# Reading a Binder Interface on ThiS, One Swap at a Time

The target was the thiamine biosynthesis protein ThiS from Bacteria, a small sulfur carrier whose working end is its glycine-rich C-terminal tail.

Target sequence: MSRGLQKRCKHVIKTLEEAAVTVTTNGKKIEVSGEISVSKLLEEAKVEMPEYVSVQLNDEMILRANFDTTLVKEGAVVEFLYYMGGGGRC

The binder was a minibinder of 87 residues.

Starting binder sequence: MKIIEIPPKVFRELLEILKKARDSAKDDEDFHKKFREELKKLVKKYPDSPEFREILERLEKGDYNNLFFILTINADGKFVFKFYRIQ

Backbone model:
């Protein structure tokens, strides 16, 4: 009896506390468990060679030192870039 | 702007030259120079690609002032290499 009540309460609590967050990564929508760090998003998206990737979050470049502390929220737009540059001035 | 879809094997080769250039570079300018040098070697391995042939031609002429390169993933999960002239 108590085991069944605990399961039902645990399920309801989990549903309310861990709402899925939708993030767009390079134009593709994915769902993650709540608000996660950029570091965790790199793992969730299975980004290849993540130590060499640059991250743009909502049109702002995120410093690698801030990957662990920058949260990705509902509706965030993320771009993963492996190289950006050239010979140009400006 | 020209967009080149990159097969996964070629994409991993691009990542390896990126790593090689970054690990050996003295500064950001040297990093970009070394990447262009390695890119030239890589594109020569794929003579059947018209897009890579165009990149090679520009690299050999030294015509990369006002050129911009982006290596990324598109919405379909395909690896893409973009280049275009900045004006």
């Amino acid at each position: 009896m108590s085991r069944g009540l605990q399961k039902r309460c645990k399920h309801v609590i989990k549903t309310l506390e861990e709402a899925a967050v939708t993030v767009t990564t390079n134009g593709k929508k994915i769902e993650v468990s709540g608000e996660i760090s950029v570091s965790k998003l790199l793992e969730e998206a299975k980004v290849e060679m993540p130590e060499y990737v640059s991250v743009q979050l909502n049109d702002e470049m995120i410093l690698r030192a801030n990957f662990d502390t920058t949260l990705v929220k509902e509706g965030a737009v993320v771009e993963f870039l492996y190289y950006m540059g050239g010979g140009g001035r400006c | 702007m020209k967009i080149i879809e990159i097969p996964p094997k070629v994409f991993r080769e691009l990542l390896e030259i990126l790593k090689k250039a970054r690990d050996s570079a003295k500064d950001d300018e040297d990093f970009h120079k070394k990447f262009r040098e390695e890119l030239k070697k890589l594109v020569k391995k794929y003579p059947d690609s018209p897009e890579f042939r165009e990149i090679l031609e520009r690299l050999e002429k030294g015509d990369y002032n006002n050129l911009f390169f982006i290596l990324t993933i598109n919405a379909d999960g395909k690896f893409v290499f973009k280049f275009y002239r900045i004006q």

The site on the target centered on its last strand, Glu79 to Met84, and the start of the glycine tail, Gly85 to Gly87. Two loops flanked it: one held Asn26 and Gly27, the other Glu48, Met49, Glu51 and Tyr52. It therefore offered tyrosine rings, greasy methionines, acidic groups and exposed backbone. The binder faced it with helix 1, helix 2 and strand 2, which paired with the target's last strand.

Nothing here was measured: the structures were modelled, and each effect on binding was a computed call, drawn from a structure prediction model's scoring of the interface. Each variant was compared with the current lead, meaning the best design up to that point.

## 1. L18N

The first swap replaced a greasy side chain with a polar one in the middle of helix 1. Leu18 of the binder had rested against the target's Tyr82 and Tyr83.

Judged against the starting design, the L18N variant's predicted hold on the target was far firmer, and the swap was carried forward. Asn18 now sat against Met84, and its side chain hydrogen-bonded to the backbone of Gly85. Nearby, the binder's Asp23 gained a hydrogen bond to Tyr52, while Phe31 and His32 moved from Tyr83 to Gly85. A likely reason is that asparagine could bond to the exposed tail backbone, which leucine could not.

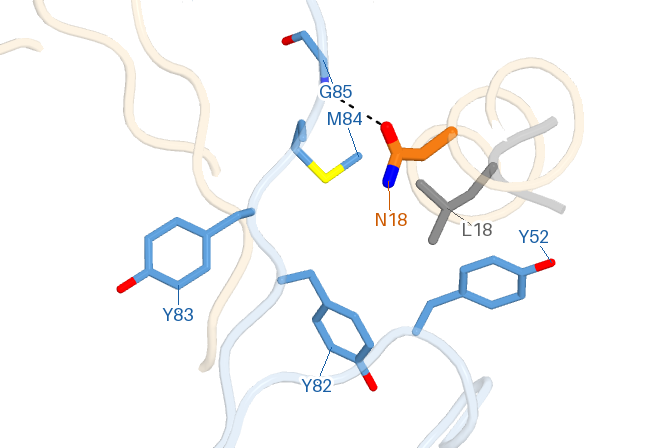
Close-up of L18N, with the old side chain in gray, the new one in orange and the target's Tyr52, Tyr82, Tyr83, Met84 and Gly85 in blue. These views use one predicted model apiece and draw its polar contacts as dashes; some don't hold up in repeat predictions, and the text doesn't count them.

## 2. L71K

Leu71 lay on strand 2 of the binder. Its backbone paired with the backbone of the target's Tyr82, and its side chain covered Tyr82 and Met84. The swap put a long, positively charged side chain there.

The L71K variant looked like a far worse binder than the current lead, by prediction, so the lead stayed as it was. The model could not settle on a reliable placement for Lys71, so there were no new contacts to read. The charge probably suited this greasy surface poorly.

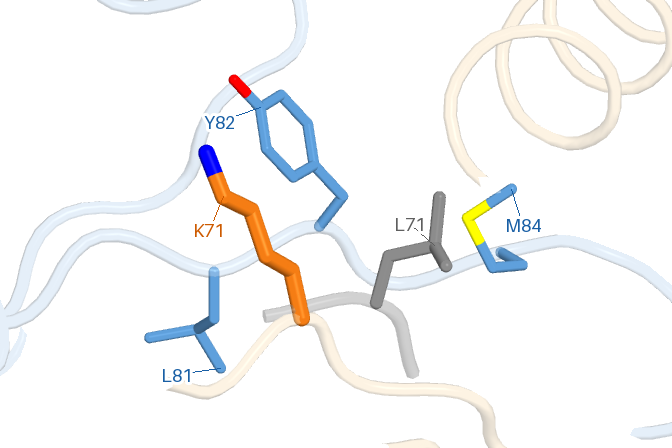
Close-up of L71K, laid onto the earlier design's pose, with the target's Leu81, Tyr82 and Met84.

## 3. H32Y

His32, on helix 2 of the binder, touched Gly85 of the target and used its side chain to hydrogen-bond to the backbone of Gly86. The swap brought in a larger aromatic ring.

Note: H32Y was expected to weaken the complex with the target, and by a large margin; it was not kept. Tyr32 lay along Gly85, Gly86 and Gly87 but lost the hydrogen bond. Around it, Asn18 lost its bond to the backbone of Gly85, and Phe31 and Phe35 came away from that glycine, although Phe68 now reached Tyr83 and Gly85. Perhaps the bulkier ring displaced its neighbors, costing more than its own added contact returned.

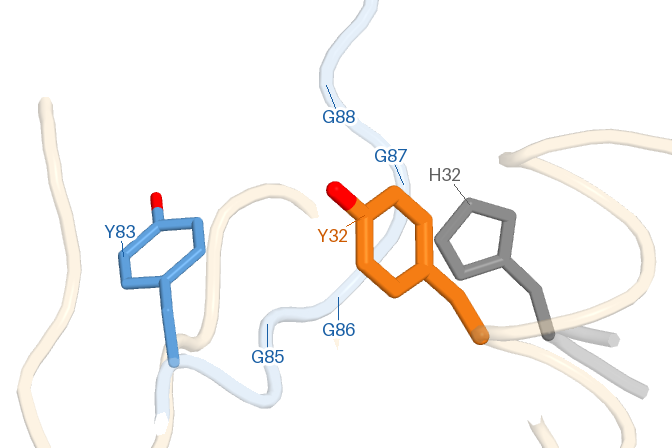
Close-up of H32Y, with the target's Tyr83, Gly85, Gly86, Gly87 and Gly88.

## 4. R12M/Y64L

Two swaps were made together. Arg12, on helix 1 of the binder, made only marginal contact with the target's Glu48. Tyr64, in a loop, just grazed Gly86 and Gly87.

If you made R12M/Y64L in this binder, predicted binding to the target stayed about where it was, and the current lead was kept. Met12 settled against Glu48, and Leu64 still only grazed the tail, from Gly86 to Gly88. Both side chains had touched the target lightly, which may be why so little changed, though one joint result could also hide two opposing effects.

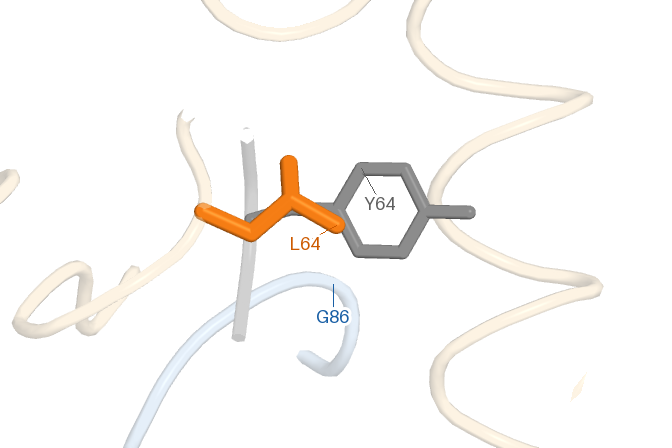
Close-up of Y64L, with the target's Gly86.

## 5. K19D

Lys19, on helix 1 of the binder, lay against Met49 and Tyr52 of the target, in a neighborhood that also held Glu48 and Glu51. The swap reversed its charge and shortened it.

Judged against the current lead, the K19D variant's predicted hold on the target was far looser, and the swap was dropped. No trustworthy placement emerged for Asp19. The plainest inference is charge: a negative side chain was set near the target's own acidic residues.

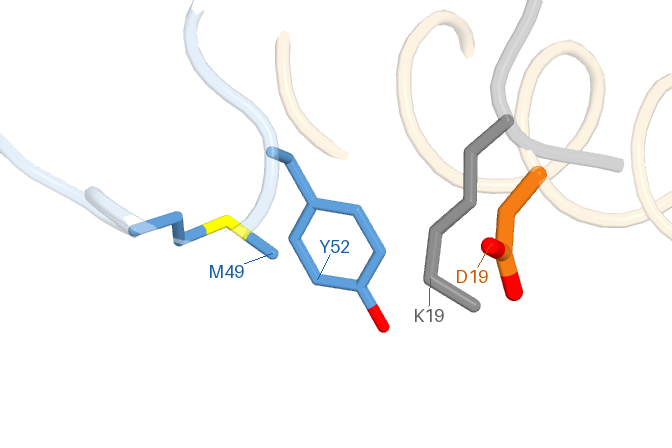
Close-up of K19D, with the target's Met49 and Tyr52.

## 6. F31Y

Phe31, on helix 2 of the binder, sat against Met84 and Gly85 of the target. The swap kept the aromatic ring and added a hydroxyl group.

The F31Y variant looked like a better binder than the current lead, by prediction, and it became the new lead, now carrying L18N and F31Y. Tyr31 still rested on Gly85, and its side chain hydrogen-bonded to that residue's backbone. There were costs: Asn18 and His32 lost their bonds to the backbones of Gly85 and Gly86, and Phe35 left Gly86. The new hydroxyl's bond to the tail probably outweighed them.

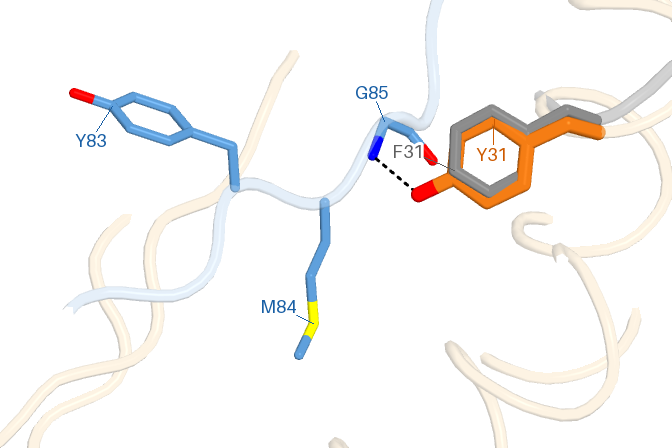
Close-up of F31Y, with the target's Tyr83, Met84 and Gly85.

## 7. L15K/F69L

Two greasy positions changed together. Leu15, on helix 1 of the binder, nestled against the target's Met49 and Tyr82. Phe69, on strand 2, paired backbone to backbone with Met84 and laid its ring on Met84 and Gly86.

Note: L15K/F69L was expected to weaken the complex with the target severely, so the current lead stood. Neither new side chain had a dependable placement. A charged lysine in a greasy spot is one plausible cause, and the loss of an aromatic ring is another; this pair alone could not separate them.

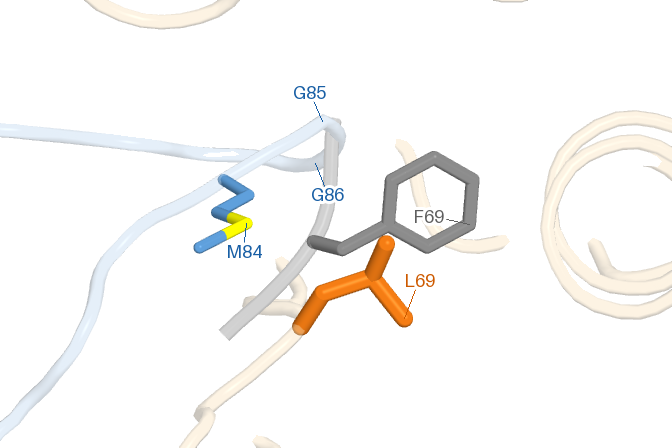
Close-up of F69L, with the target's Met84, Gly85 and Gly86.

## 8. F69M

Here Phe69 of the binder was changed alone, from an aromatic ring to a flexible, still greasy chain. In the lead it paired with the backbone of the target's Met84 and covered Met84 and Gly86.

If you made F69M in this binder, predicted binding to the target went down, and the lead was unchanged. Met69 kept the backbone pairing and touched Met84 and Gly85. The binder's Tyr64 gained contacts with Gly85 and Gly86, and Phe68 reached Tyr83, but Arg22 lost its bond to the backbone of Tyr83 and Arg36 let go of Gly86. Since the pairing survived, the missing aromatic ring is the likelier source of the loss.

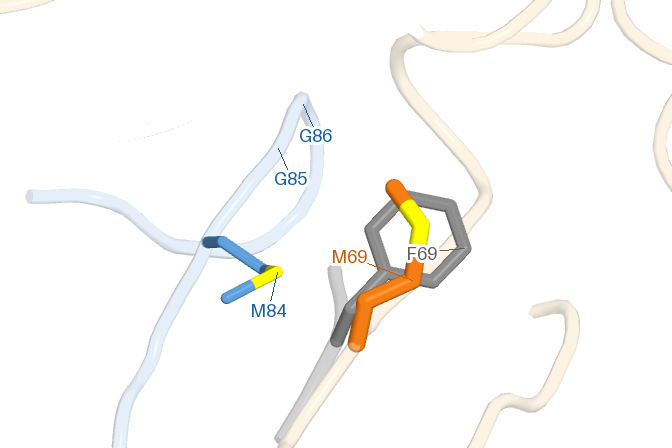
Close-up of F69M, with the target's Met84, Gly85 and Gly86.

## 9. N66Y

Asn66 sat in a loop of the binder, against the target's Arg89. The swap put an aromatic ring there.

Judged against the current lead, the N66Y variant's predicted hold on the target was neither clearly firmer nor looser, and the lead was retained. Tyr66 made no lasting contact. Elsewhere His32 hydrogen-bonded to the backbone of Gly85 and joined Leu67 against Gly86, while Tyr31 no longer rested on Gly85. These shifts may have roughly cancelled.

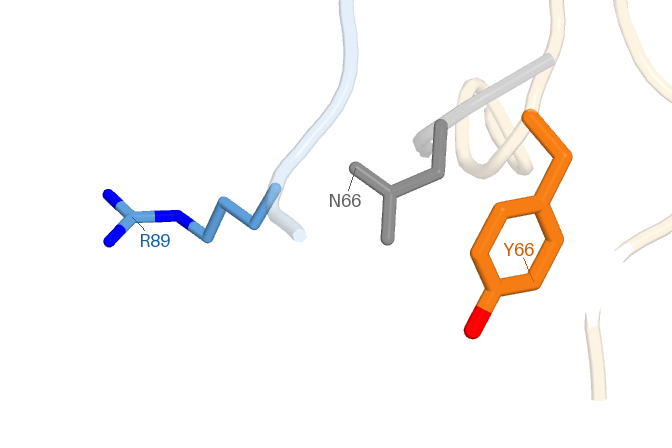
Close-up of N66Y, with the target's Arg89.

## 10. L15K

This variant changed Leu15 of the binder by itself. As before, the leucine was lodged against the target's Met49 and Tyr82.

The L15K variant looked like a far worse binder than the current lead, by prediction, and was set aside. Lys15 had only fleeting contact with Glu48 and Met84. His32 gained a bond to the backbone of Gly85, but Leu71 lost its contact with Tyr82. A charged chain was probably a poor replacement for leucine on this greasy patch, even with acidic Glu48 nearby. L15K alone could thus account for a large loss in the earlier pair, leaving the share of F69L unknown.

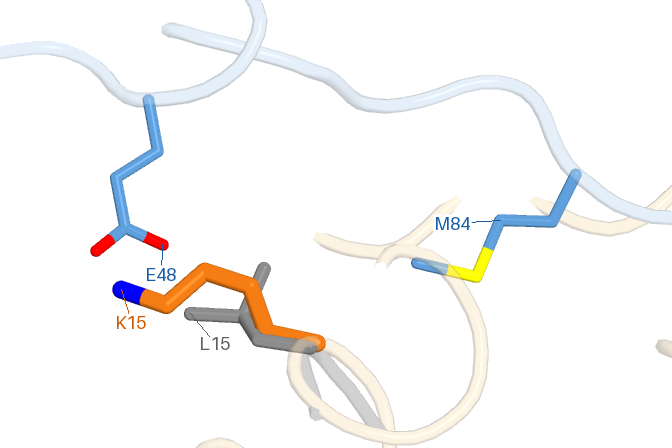
Close-up of L15K, with the old binder laid onto the new pose and the target's Glu48 and Met84.

## 11. I86W

Ile86, near the binder's C-terminal end, had no stable contact with the target. The swap made it much larger and aromatic.

Note: I86W was expected to leave the complex with the target about unchanged, and the lead stayed in place. Trp86 found no stable contact either. Size and aromaticity probably counted for little where the side chain did not engage the target.

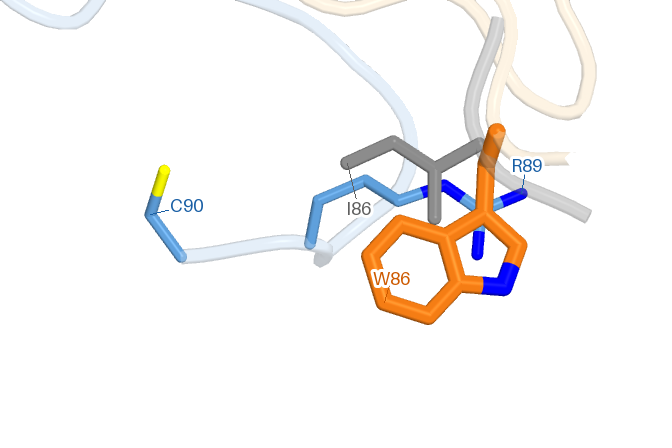
Close-up of I86W, with the target's Arg89 and Cys90.

## 12. N65F/A75K

Two loop residues of the binder changed together. Asn65 brushed the target's Gly87 and Gly88, and Ala75 brushed Asn26 and Gly27.

If you made N65F/A75K in this binder, predicted binding to the target stayed about level, and neither swap was adopted. Phe65 now lay on Gly86, while Lys75 touched no more firmly than alanine had. Lys19 formed a salt bridge with Glu51, His32 reached Gly86 and Tyr64 reached Gly85, but Arg36 lost its contacts with Gly86. Gains and losses may have balanced, though the pair cannot show what each swap did.

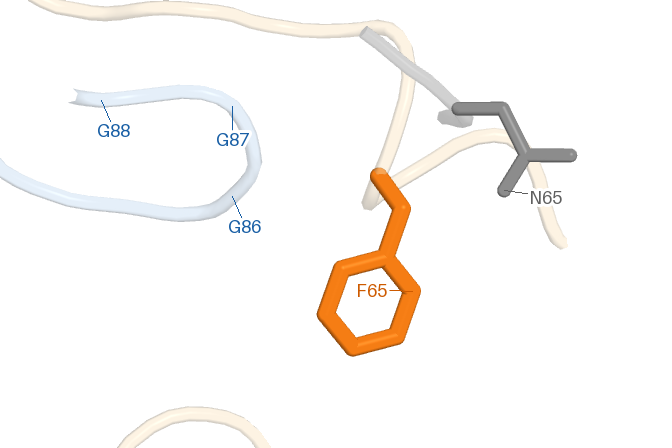
Close-up of N65F, with the target's Gly86, Gly87 and Gly88.

## 13. F81W

Phe81, on strand 3 of the binder, only skimmed Met84 of the target. The swap exchanged one aromatic side chain for a larger one.

Judged against the current lead, the F81W variant's predicted hold on the target was looser, and the lead was kept. Trp81 skimmed Met84 just as lightly. His32 gained a bond to the backbone of Gly86, while Tyr31 came off Gly85 and Arg36 lost its contacts with Gly86. The contacts at position 81 itself do not explain the drop; the extra bulk may have disturbed its surroundings.

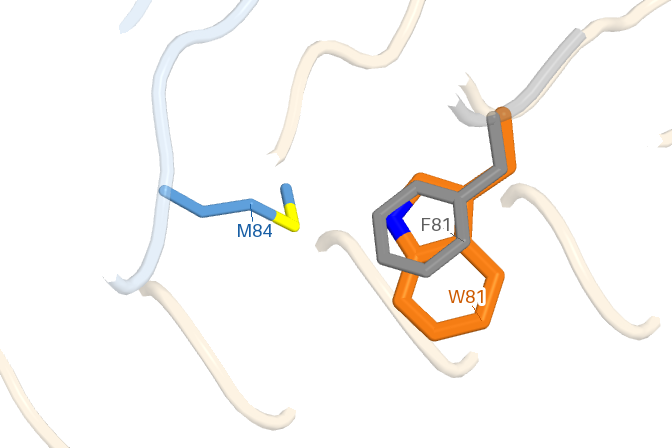
Close-up of F81W, with the target's Met84.

## 14. I73Y

Ile73, on strand 2 of the binder, hydrogen-bonded through its backbone to the target's Asn26 and rested its side chain on the same residue. The swap introduced a bulkier aromatic side chain.

The I73Y variant looked like a worse binder than the current lead, by prediction, and went no further. Tyr73 touched both Asn26 and Phe80, but the backbone bond was gone. His32 and Phe68 gained contacts along the glycine tail, and Arg36 lost its hold on Gly86. The larger side chain may have fitted at the expense of that backbone bond.

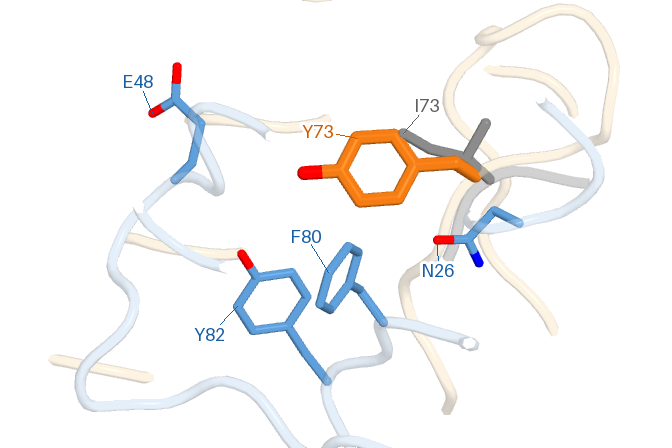
Close-up of I73Y, with the target's Asn26, Glu48, Phe80 and Tyr82.

## 15. N18I/I73D

Two swaps came together: Asn18 of helix 1, resting on the target's Met84, became greasy, and Ile73 of strand 2, bound to Asn26 as before, became acidic.

Note: N18I/I73D was expected to weaken the complex with the target by a large margin, and the lead held. Ile18 still touched Met84, but Asp73 kept no stable contact. The whole pose moved: Tyr31 switched its side-chain bond from the backbone of Gly85 to that of Met84, and Arg22 lost its bond to the backbone of Tyr83, while Phe69 met Tyr82 and Phe81 met Met84. Losing the Asn26 anchor probably contributed, but the pair leaves the blame undivided.

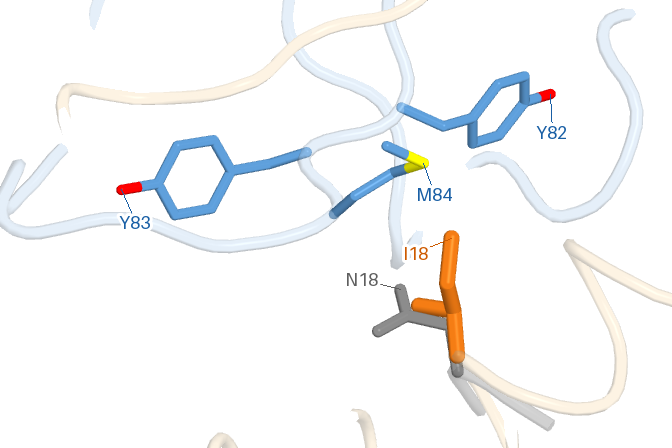
Close-up of N18I, with the target's Tyr82, Tyr83 and Met84.

## 16. F11Y/F68Q

Again two swaps were combined. Phe11, on helix 1 of the binder, made faint contact with the target's Tyr82. Phe68, on strand 2, lay against Cys90, near the end of the tail.

If you made F11Y/F68Q in this binder, predicted binding to the target went up, and both swaps were carried forward. Tyr11 touched Tyr82 as faintly as before. Gln68 lay against Tyr83, and its side chain hydrogen-bonded to the backbone of Met84. Lys19 formed a salt bridge with Glu51, and His32 bonded to the backbones of Gly85 and Gly86, whereas Arg36 lost Gly86 and Leu71 lost Tyr82. Glutamine's polar side chain probably helped, though F11Y was never tested apart from it.

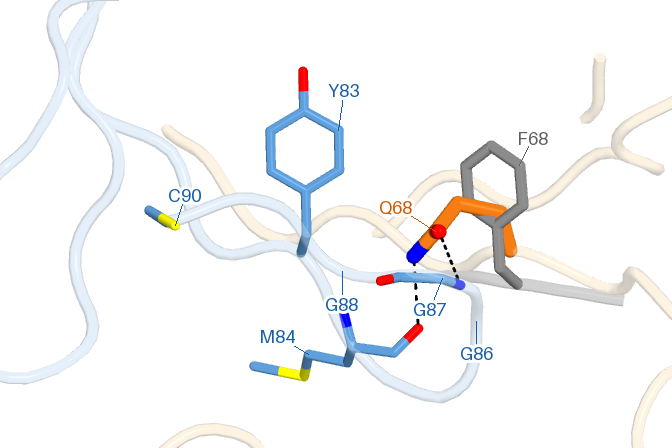
Close-up of F68Q, with the target's Tyr83, Met84, Gly86, Gly87, Gly88 and Cys90.

## The overall best design

The last variant was the overall best, predicted to bind far better than the starting design. It carried L18N, F31Y, F11Y and F68Q.

Final binder sequence: MKIIEIPPKVYRELLEINKKARDSAKDDEDYHKKFREELKKLVKKYPDSPEFREILERLEKGDYNNLQFILTINADGKFVFKFYRIQ

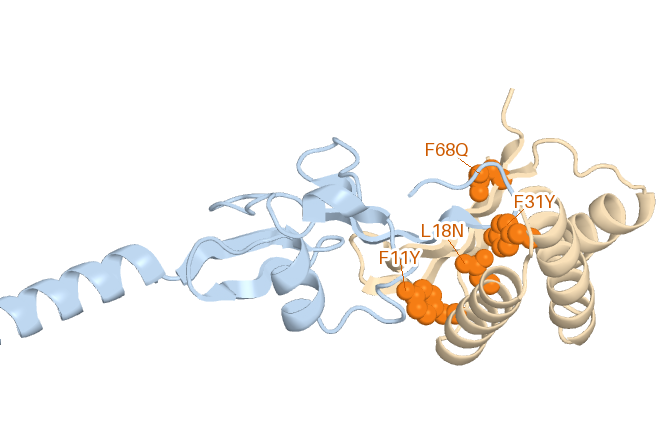
The whole final complex, with the target in pale blue, the binder in pale orange and the side chains that differ from the start as orange spheres.

## What this target wants from a binder

The predictions favor a binder that is greasy where it meets the target's side chains and polar where it meets exposed backbone. On helix 1, position 15 wanted a greasy side chain against Met49 and Tyr82, and lysine there was predicted to be very costly. Position 19 favored a positive charge near Glu48 and Glu51; aspartate was strongly disfavored. At position 18, asparagine was far better than leucine, while isoleucine was tried only alongside I73D, so its own effect is unsettled.

Near the glycine tail, the predictions favored side chains that hydrogen-bond to backbone: tyrosine at 31 and histidine at 32. The two were not interchangeable, since tyrosine at 32 fared far worse. Glutamine at 68 probably belongs with them, but its gain was shared with F11Y.

On strand 2, position 71 favored leucine over lysine, and position 69 favored phenylalanine over methionine. Isoleucine at 73, with its backbone bond to Asn26, was preferred to tyrosine; aspartate there is suspect, though tested only in a pair.

Changes at 66 and 86, and the pairs at 12 with 64 and 65 with 75, made little predicted difference. Light contact was no guarantee of tolerance, however: tryptophan at 81 was predicted to hurt. The main things to avoid were charge on the greasy patches, negative charge beside the target's acids, and extra bulk where a snug residue already held a backbone bond.